# An antibody Fv at a loop lysine of an XRE family regulator

A loop lysine was the most distinctive residue of this site on an XRE family transcriptional regulator. In the starting complex, antibody side chains lay against it while a glutamate paired with its charge. All structures and outcomes here were computed predictions, and no binding was measured.

Target: MSKEQFSFNKGWSQVKNGDISECRAKLMAALGINTRMAFLNRLKGEVEPKVSEAKAIEAVFAEYGIKQVWGGV

Starting Fv: VH: EVKLEESGGGLVQAGGSMKLSCVASGFTDFVFSDNWVRQSPEKGLEWVAEIFGGPTPRATHYAESVKGRFSISRDDSRSTVYLQMNNLRAEDTGIYYCTRLIMFMNFTKSYWGQGTSVTVSS VL: DIVLTQSPASLAVSPGQRATISCRPSESLSSSGRAIMNWFQQKPGQPPKLLIYAASKLASGVPARFTGSGSGTDFSLNIHPMEEDDIAMYFCQQESPNSTTFGGGTKLEIK

Modelled complex:
Amino acid sequence: MSKEQFSFNKGWSQVKNGDISECRAKLMAALGINTRMAFLNRLKGEVEPKVSEAKAIEAVFAEYGIKQVWGGV
Amino acid sequence: EVKLEESGGGLVQAGGSMKLSCVASGFTDFVFSDNWVRQSPEKGLEWVAEIFGGPTPRATHYAESVKGRFSISRDDSRSTVYLQMNNLRAEDTGIYYCTRLIMFMNFTKSYWGQGTSVTVSS
Amino acid sequence: DIVLTQSPASLAVSPGQRATISCRPSESLSSSGRAIMNWFQQKPGQPPKLLIYAASKLASGVPARFTGSGSGTDFSLNIHPMEEDDIAMYFCQQESPNSTTFGGGTKLEIK
């Protein structure tokens, strides 16, 4: 199973330094997670997202003008 | 049954202003961006501006050649994207296409309207 | 902005043969991992139509005789076998986070 296709590190790497804390909070809220480890597992693509989760992740990145979200492990 | 339909083009004097409209219909609720792309014989295809769909705030991006002169916006109640063009120049002449890029993970769909013609006279 | 140089500007290919169109960005698209290459077809009087996205992925409804390949500063669109329906202009396009640019186009004709 390829982790790369489920990773949103490509989008994450485009987030400006001043936006990191806000973006992380929005991503964690969208995914219903509250620990750093859970976030890192999702970020690295260790968990295949549900369709609803993938849409929510993409919507967060769209707020920051980022459309190339997936990959970049 | 998806459709993008541009309007508002025509002849305008250099230094003038013009507002283009693009009505989108039949689309589903995936994350998308709407773009204006223009085409002329001299410069070919040239991307102009992008606005993301979704809640507020809505990210926008502009080609360097139009920054400060053009403004892209959306009215969700009318399913319409606008391009306000100010201080028009002869090099802005071309066919202006409205496009919608729909993305979901590693899949992409790109939709284009038929275009509206803009002629900037000196 | 990334300048895309397409070659050739015009190409005539016999039906059943192979057409190859090159697109060379002014800087590597793989160095940042943020820019991608797409290919469009435009028939007379029509808007462009997406053929290939992300360098090699076939867009919905596009025949498998279209293939995209390449990376870095060297990308190509291949059409095999060439059919009369493929007479069109072809454009490469790069997408980066803050801008998009197109190649100058290649006119493809039947020989």
């Amino acid at each position: 199973m390829s982790k790369e296709q489920f990773s949103f590190n490509k989008g994450w790497s485009q987030v400006k330094n001043g936006d990191i804390s806000e973006c992380r909070a929005k991503l964690m809220a969208a995914l219903g997670i509250n620990t750093r480890m859970a976030f890192l597992n999702r970020l690295k693509g260790e968990v295949e997202p549900k369709v609803s989760e993938a849409k929510a992740i993409e919507a967060v990145f769209a707020e920051y003008g980022i459309k190339q979200v997936w990959g970049g492990v | 049954e998806v459709k993008l339909e541009e309007s508002g083009g025509g002849l305008v004097q250099a230094g003038g202003s013009m507002k283009l409209s693009c009505v989108a219909s039949g689309f589903t609720d995936f994350v998308f961006s709407d773009n204006w792309v223009r085409q002329s014989p001299e410069k070919g295809l040239e991307w102009v501006a992008e606005i993301f769909g979704g809640p507020t705030p809505r990210a926008t991006h502009y080609a360097e050649s139009v920054k400060g002169r053009f403004s892209i916006s959306r009215d969700d109640s009318r399913s319409t994207v606008y391009l306000q063009m100010n201080n028009l120049r002869a090099e802005d002449t071309g066919i202006y296409y409205c496009t919608r890029l729909i993305m979901f993970m590693n899949f992409t769909k790109s939709y284009w309207g038929q275009g509206t013609s803009v002629t900037v006279s000196s | 902005d990334i300048v895309l140089t397409q070659s050739p500007a015009s190409l005539a290919v016999s039906p059943g043969q192979r057409a190859t169109i090159s697109c060379r960005p002014s800087e590597s698209l793989s160095s940042s991992g943020r820019a991608i290459m797409n290919w469009f077809q435009q028939k007379p009087g029509q808007p462009p139509k997406l053929l290939i996205y992300a360098a090699s992925k076939l867009a919905s409804g596009v025949p498998a005789r279209f293939t995209g390949s390449g990376s870095g500063t060297d990308f190509s669109l291949n059409i095999h076998p060439m059919e009369e329906d493929d007479i069109a202009m072809y454009f490469c396009q790069q997408e980066s986070p803050n801008s998009t640019t197109f190649g100058g186009g290649t006119k493809l004709e039947i020989k």

Numbering is sequential along each chain, and antibody residues are labelled heavy or light. The lysine, target Lys67, met heavy Glu50, Phe52, Leu101 and Met103. Heavy Phe30, Val31, Phe104 and Met105 covered the neighbouring helix, while the light chain reached target Gln14 and Gln68.

## The lysine loop and its flanks

With heavy p.Phe52Tyr, predicted engagement with the target faded sharply. The phenylalanine had rested against target Ala62, Gly65, Ile66 and Lys67, whereas the mutant could not be placed reliably. The added hydroxyl may have been hard to accommodate there.

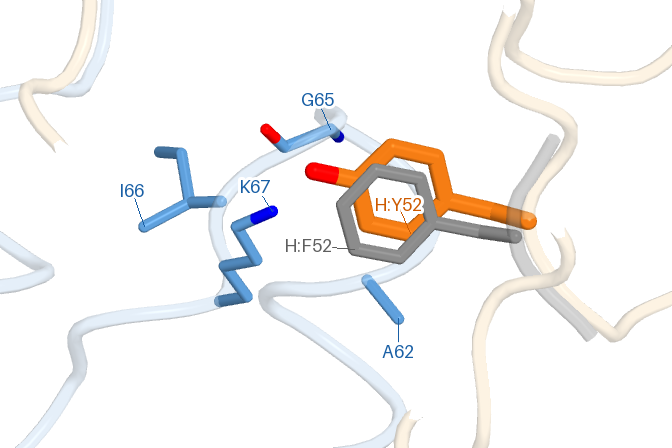
Heavy p.Phe52Tyr is overlaid on the earlier pose, old side chain gray and new orange, with target Ala62, Gly65, Ile66 and Lys67 in blue. Here and below, any dashes link polar atoms that lie close in one sampled model; the text counts only contacts that most of the models share.

After heavy p.Met103Leu with light p.Arg34Ile, predicted affinity was higher, and this mutant became the baseline. Heavy Leu103 still lay against target Lys67. Light Ile34 kept target Gln14 but gave up hydrogen bonds to target Ser13 and Gln68, while heavy Pro57 gained contact with target Glu63. Less flexible side chains may have helped, though neither mutation could be credited alone.

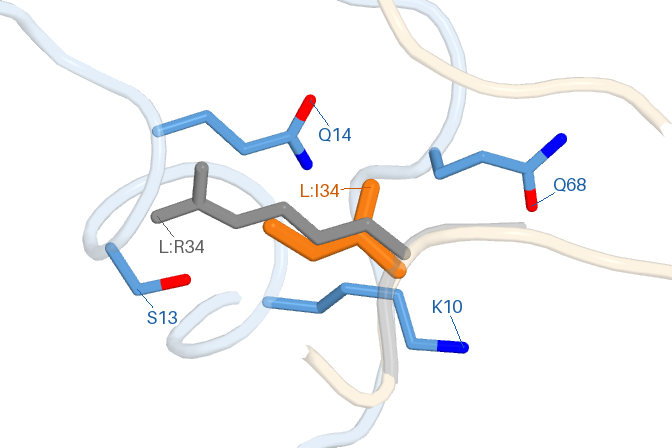
Light p.Arg34Ile is shown with target Lys10, Ser13, Gln14 and Gln68.

The computed effect of heavy p.Pro55Arg with heavy p.Met105Val was strongly unfavorable, and no dependable pose emerged. Heavy Pro55 had lacked a steady partner, but heavy Met105 had touched target Ala54 and Trp70 and bonded through its backbone to target Glu58. Valine perhaps lacked the reach, although the arginine could also have interfered.

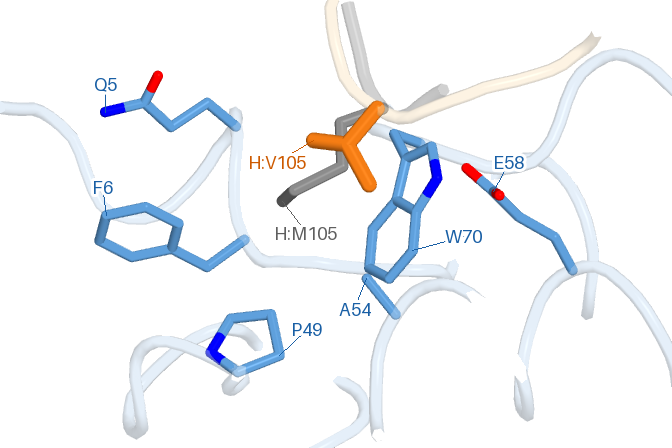
Heavy p.Met105Val appears near target Ala54, Glu58 and Trp70.

Modelled affinity after heavy p.Thr56Asn with light p.Glu95Gln stood above the baseline, and both were kept. Heavy residue 56 lost its faint contacts, and light residue 95 still only grazed target Lys67 and Gln68. Heavy Pro55 gained target Ala59 as heavy Phe104 lost target Val51. These shifts did not clearly explain the gain.

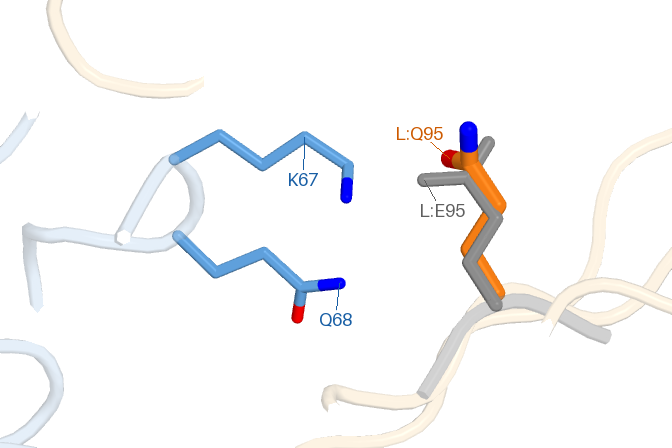
Light p.Glu95Gln is drawn beside target Lys67 and Gln68.

## The helix, Trp70 and Gln68

With heavy p.Pro55Tyr and p.Pro57Lys, engagement was predicted to weaken. In this CDR-H2 mutant, tyrosine retained the contact with target Ala59, while lysine met target Glu63 in place of Ala62. Removing both prolines may have loosened the loop.

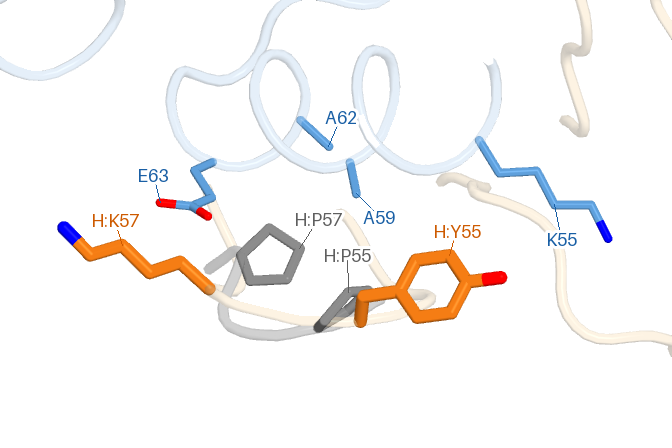
Heavy p.Pro55Tyr and p.Pro57Lys are shown with target Ala59, Ala62 and Glu63.

After heavy p.Met105Tyr and p.Asn106Ile, computed affinity was much lower. Tyrosine preserved the methionine's contacts and added target Phe6, while isoleucine lost the asparagine's faint touch on target Trp70. A rigid ring or the loss of a polar amide could have been responsible.

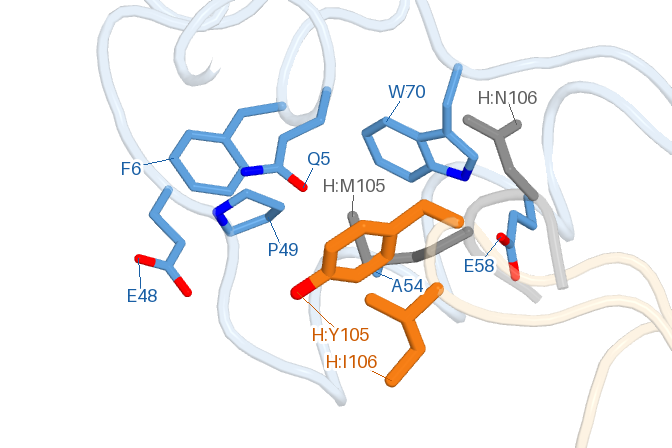
Heavy p.Met105Tyr and p.Asn106Ile appear with target Phe6, Ala54, Glu58 and Trp70.

Light p.Ile36Val had a favorable predicted effect and joined the baseline. The shorter CDR-L1 side chain still rested on target Gln68, and heavy Phe104 regained target Val51. Trimming one carbon may have let the surfaces settle together.

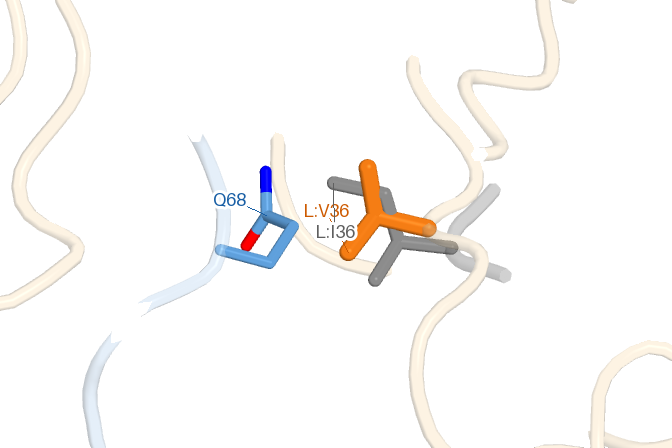
Light p.Ile36Val is drawn beside target Gln68.

## CDR-H1 and CDR-H2 along the helix

Expected affinity after heavy p.Pro57Lys stood about level with the baseline, which was retained. The proline had no steady partner in that baseline, and lysine merely brushed target Glu63. Heavy Asn56 gained a hydrogen bond to that glutamate, perhaps offset by heavy Phe104 losing target Val51.

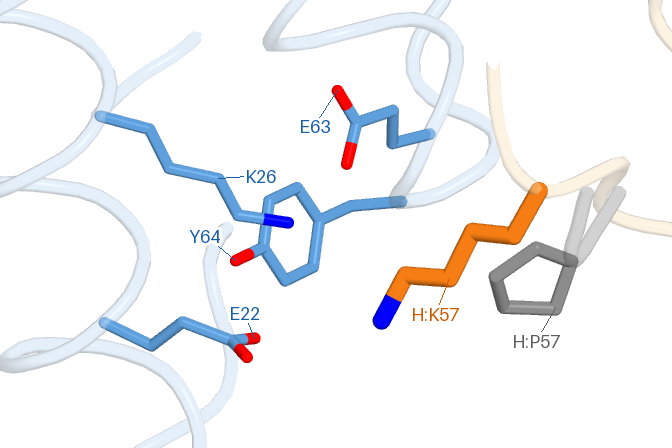
Heavy p.Pro57Lys is shown with target Glu22, Lys26, Glu63 and Tyr64.

With heavy p.Val31Pro and p.Pro55Tyr, modelled engagement faded. Proline kept the valine's contacts with target Glu58 and Ala59 and added Ala62, and tyrosine newly reached target Ala59. However, heavy Phe30 lost target Lys55, suggesting that proline had reshaped CDR-H1.

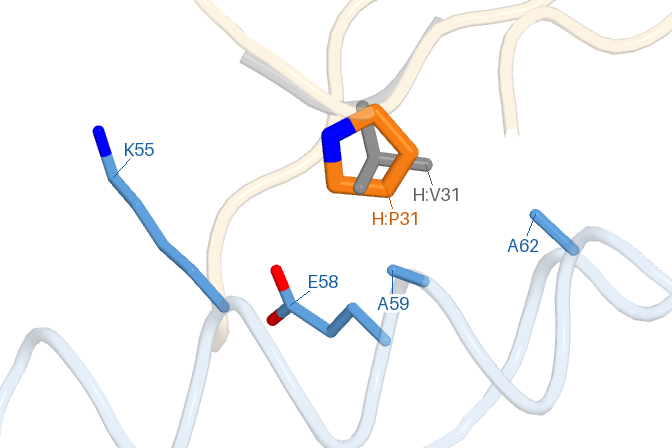
Heavy p.Val31Pro appears with target Lys55, Glu58, Ala59 and Ala62.

After heavy p.Phe52Met and p.Phe104Glu, predicted affinity was far lower, and the antibody's placement became uncertain. One ring had covered the lysine loop, the other target Val51, Ala54 and Lys55. Losing both flat surfaces while bringing charge to a largely nonpolar patch was plausibly costly.

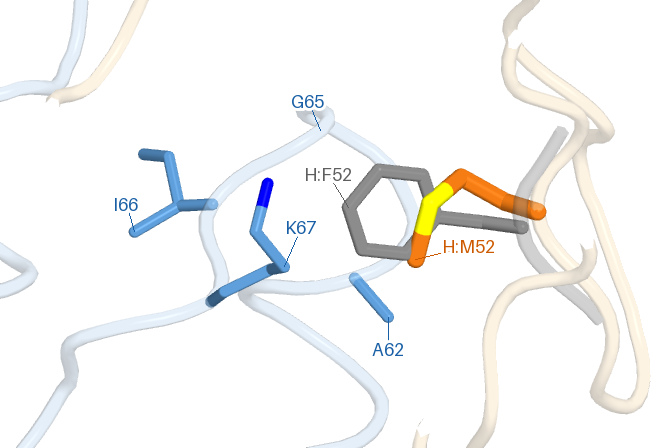
Heavy p.Phe52Met is superposed on the earlier pose beside target Ala62, Gly65, Ile66 and Lys67.

Heavy p.Pro55Tyr with p.Pro57Lys, now on the baseline carrying light Val36, had an unfavorable computed effect. Neither proline had held a steady contact, nor did the tyrosine. Lysine formed a salt bridge with target Glu22 but approached target Lys26, whose like charge may have cancelled the benefit.

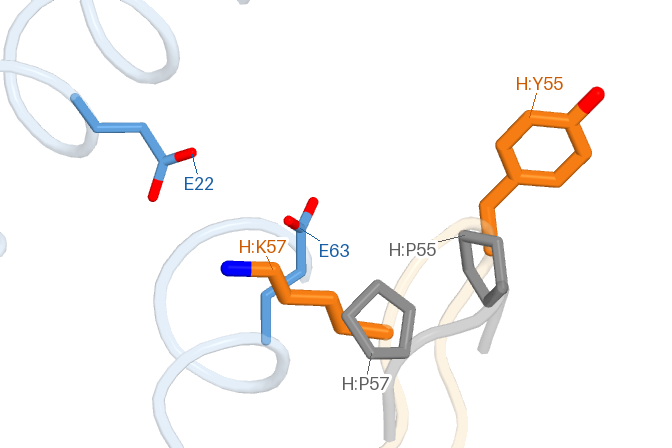
Heavy p.Pro55Tyr and p.Pro57Lys are drawn with target Glu22 and Glu63.

## The rim of the site

Predicted affinity after heavy p.Asp29Ser with light p.Ile34Leu stood far below the baseline. Heavy residue 29 skimmed target Lys55 before and after. Leucine kept target Gln14, adding contact with target Lys10 and a backbone hydrogen bond to target Gln68. The contacts did not explain the fall, though removing negative charge near a lysine may have contributed.

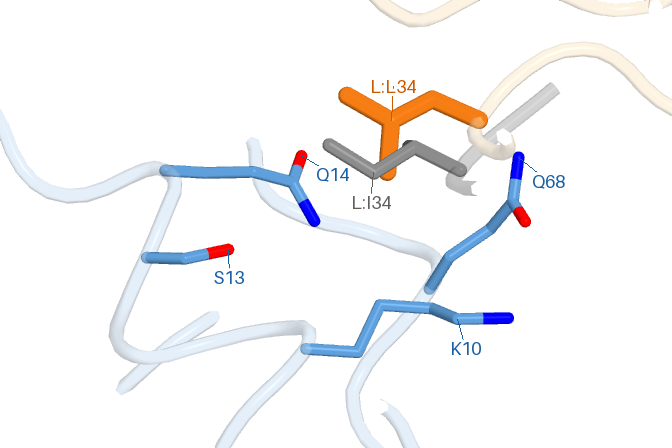
Light p.Ile34Leu is shown with target Lys10, Ser13, Gln14 and Gln68.

The heavy p.Gly53Met mutant was expected to engage more weakly. Glycine had made no steady contact; methionine only grazed target Ala62 and Glu63, while heavy Pro55 settled against the latter. The loop may have needed glycine's backbone freedom.

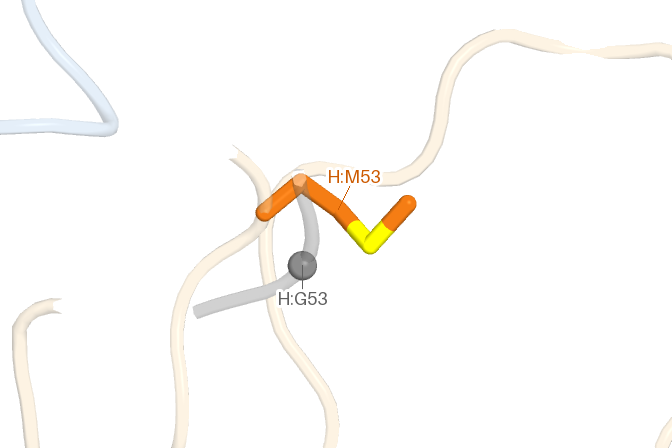
Heavy p.Gly53Met appears with no target residue near enough to draw.

After heavy p.Pro55Tyr alone, modelled affinity was about the same, and the baseline stayed. The ring reached target Lys55 and Ala59, where proline had no lasting contact, without evident benefit. Either CDR-H2 proline could thus be exchanged singly, although the same mutations fared worse together.

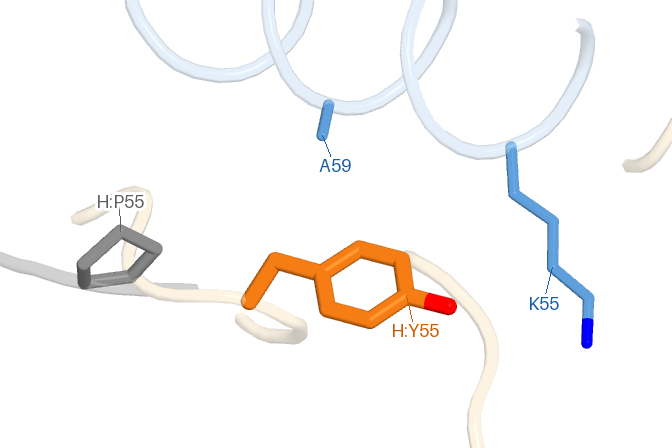
Heavy p.Pro55Tyr is shown with target Lys55 and Ala59, the old binder overlaid on the new pose.

## Around Lys67, Gly65 and the adjoining helix

The predicted effect of heavy p.Ser33Asn was severely unfavorable. Serine had only brushed target Lys67, yet the mutant yielded no trustworthy pose. A larger side chain may have crowded the residues surrounding the lysine.

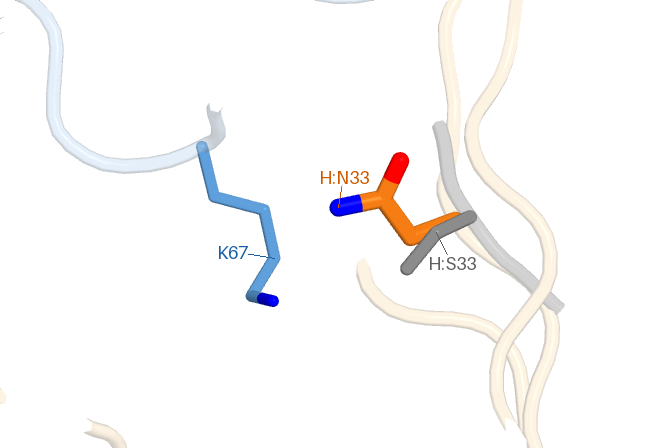
Heavy p.Ser33Asn is laid over the earlier pose beside target Lys67.

Computed affinity after heavy p.Ala59Ile stood roughly level with the baseline, and the mutation was not kept. Isoleucine firmed up the alanine's glancing contacts with target Tyr64 and Gly65, but heavy His61 lost that glycine. Heavy Phe30 traded target Lys55 for Ala59, and light Gln95 settled against target Lys67. Gains and losses apparently balanced.

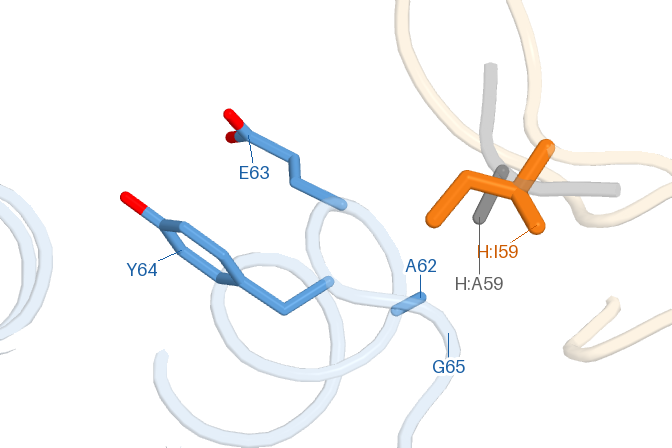
Heavy p.Ala59Ile appears with target Ala62, Glu63, Tyr64 and Gly65.

With heavy p.Phe52Tyr and light p.Pro97Ser, predicted engagement weakened. Tyrosine formed hydrogen bonds to target Lys67 and the Gly65 backbone but lost target Ile66, and heavy His61 lost target Gly65. Serine, like the proline, made only faint contacts, although light Gln95 and Ser96 gained contacts with the lysine. The new polar bonds seemingly failed to repay the disturbed packing.

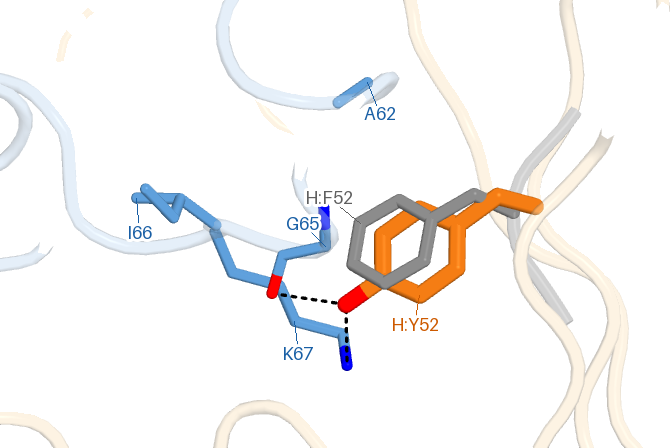
Heavy p.Phe52Tyr is drawn with target Ala62, Gly65, Ile66 and Lys67.

After heavy p.Val31Ile, expected affinity was lower. The valine's contacts with target Glu58 and Ala59 disappeared, though heavy Met105 gained target Pro49. The extra carbon probably fitted poorly against the helix.

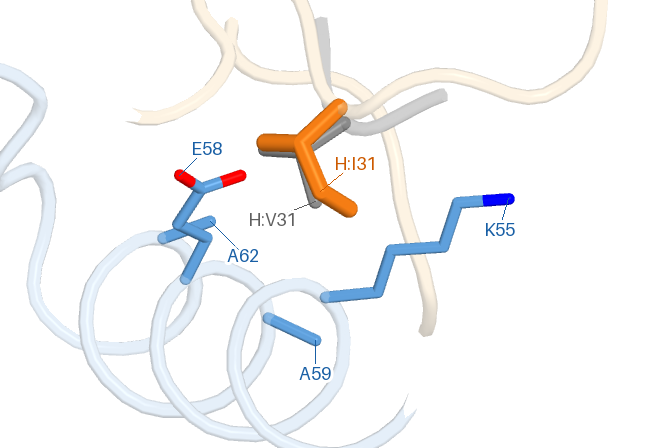
Heavy p.Val31Ile is shown with target Lys55, Glu58, Ala59 and Ala62.

## The interface as a whole

The best design carried heavy p.Thr56Asn and p.Met103Leu with light p.Arg34Ile, p.Ile36Val and p.Glu95Gln. It was predicted to bind far better than the starting Fv, with moderate confidence in the modelled interface.

Final Fv: VH: EVKLEESGGGLVQAGGSMKLSCVASGFTDFVFSDNWVRQSPEKGLEWVAEIFGGPNPRATHYAESVKGRFSISRDDSRSTVYLQMNNLRAEDTGIYYCTRLILFMNFTKSYWGQGTSVTVSS VL: DIVLTQSPASLAVSPGQRATISCRPSESLSSSGIAVMNWFQQKPGQPPKLLIYAASKLASGVPARFTGSGSGTDFSLNIHPMEEDDIAMYFCQQQSPNSTTFGGGTKLEIK

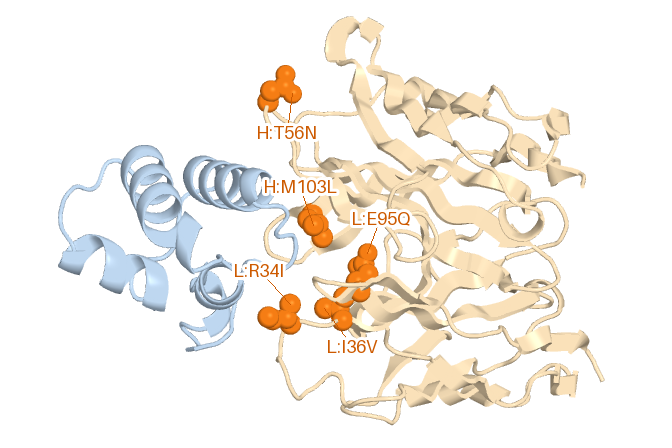
The final complex is shown with the target pale blue, the binder pale orange and side chains that differ from the start as orange spheres.

The predictions favored enclosing target Lys67 with an acid at heavy 50, phenylalanine at heavy 52 and leucines at heavy 101 and 103, beside a small serine at heavy 33. Along the helix they favored nonpolar cover from heavy Phe30, Val31, Phe104 and Met105, with heavy Asn106 bonding to the backbone of target Trp70. Compact, branched light Ile34 and Val36 suited target Gln14 and Gln68.

They disfavored tyrosine at heavy 52, extra bulk at heavy 31, 33 or 53, and replacing both CDR-H2 prolines together. Mutations at heavy 104 and 105 also fared badly, though always alongside another change. On this target, added contacts alone were a poor guide, and preserving the close fit around the lysine and helix appeared to matter more.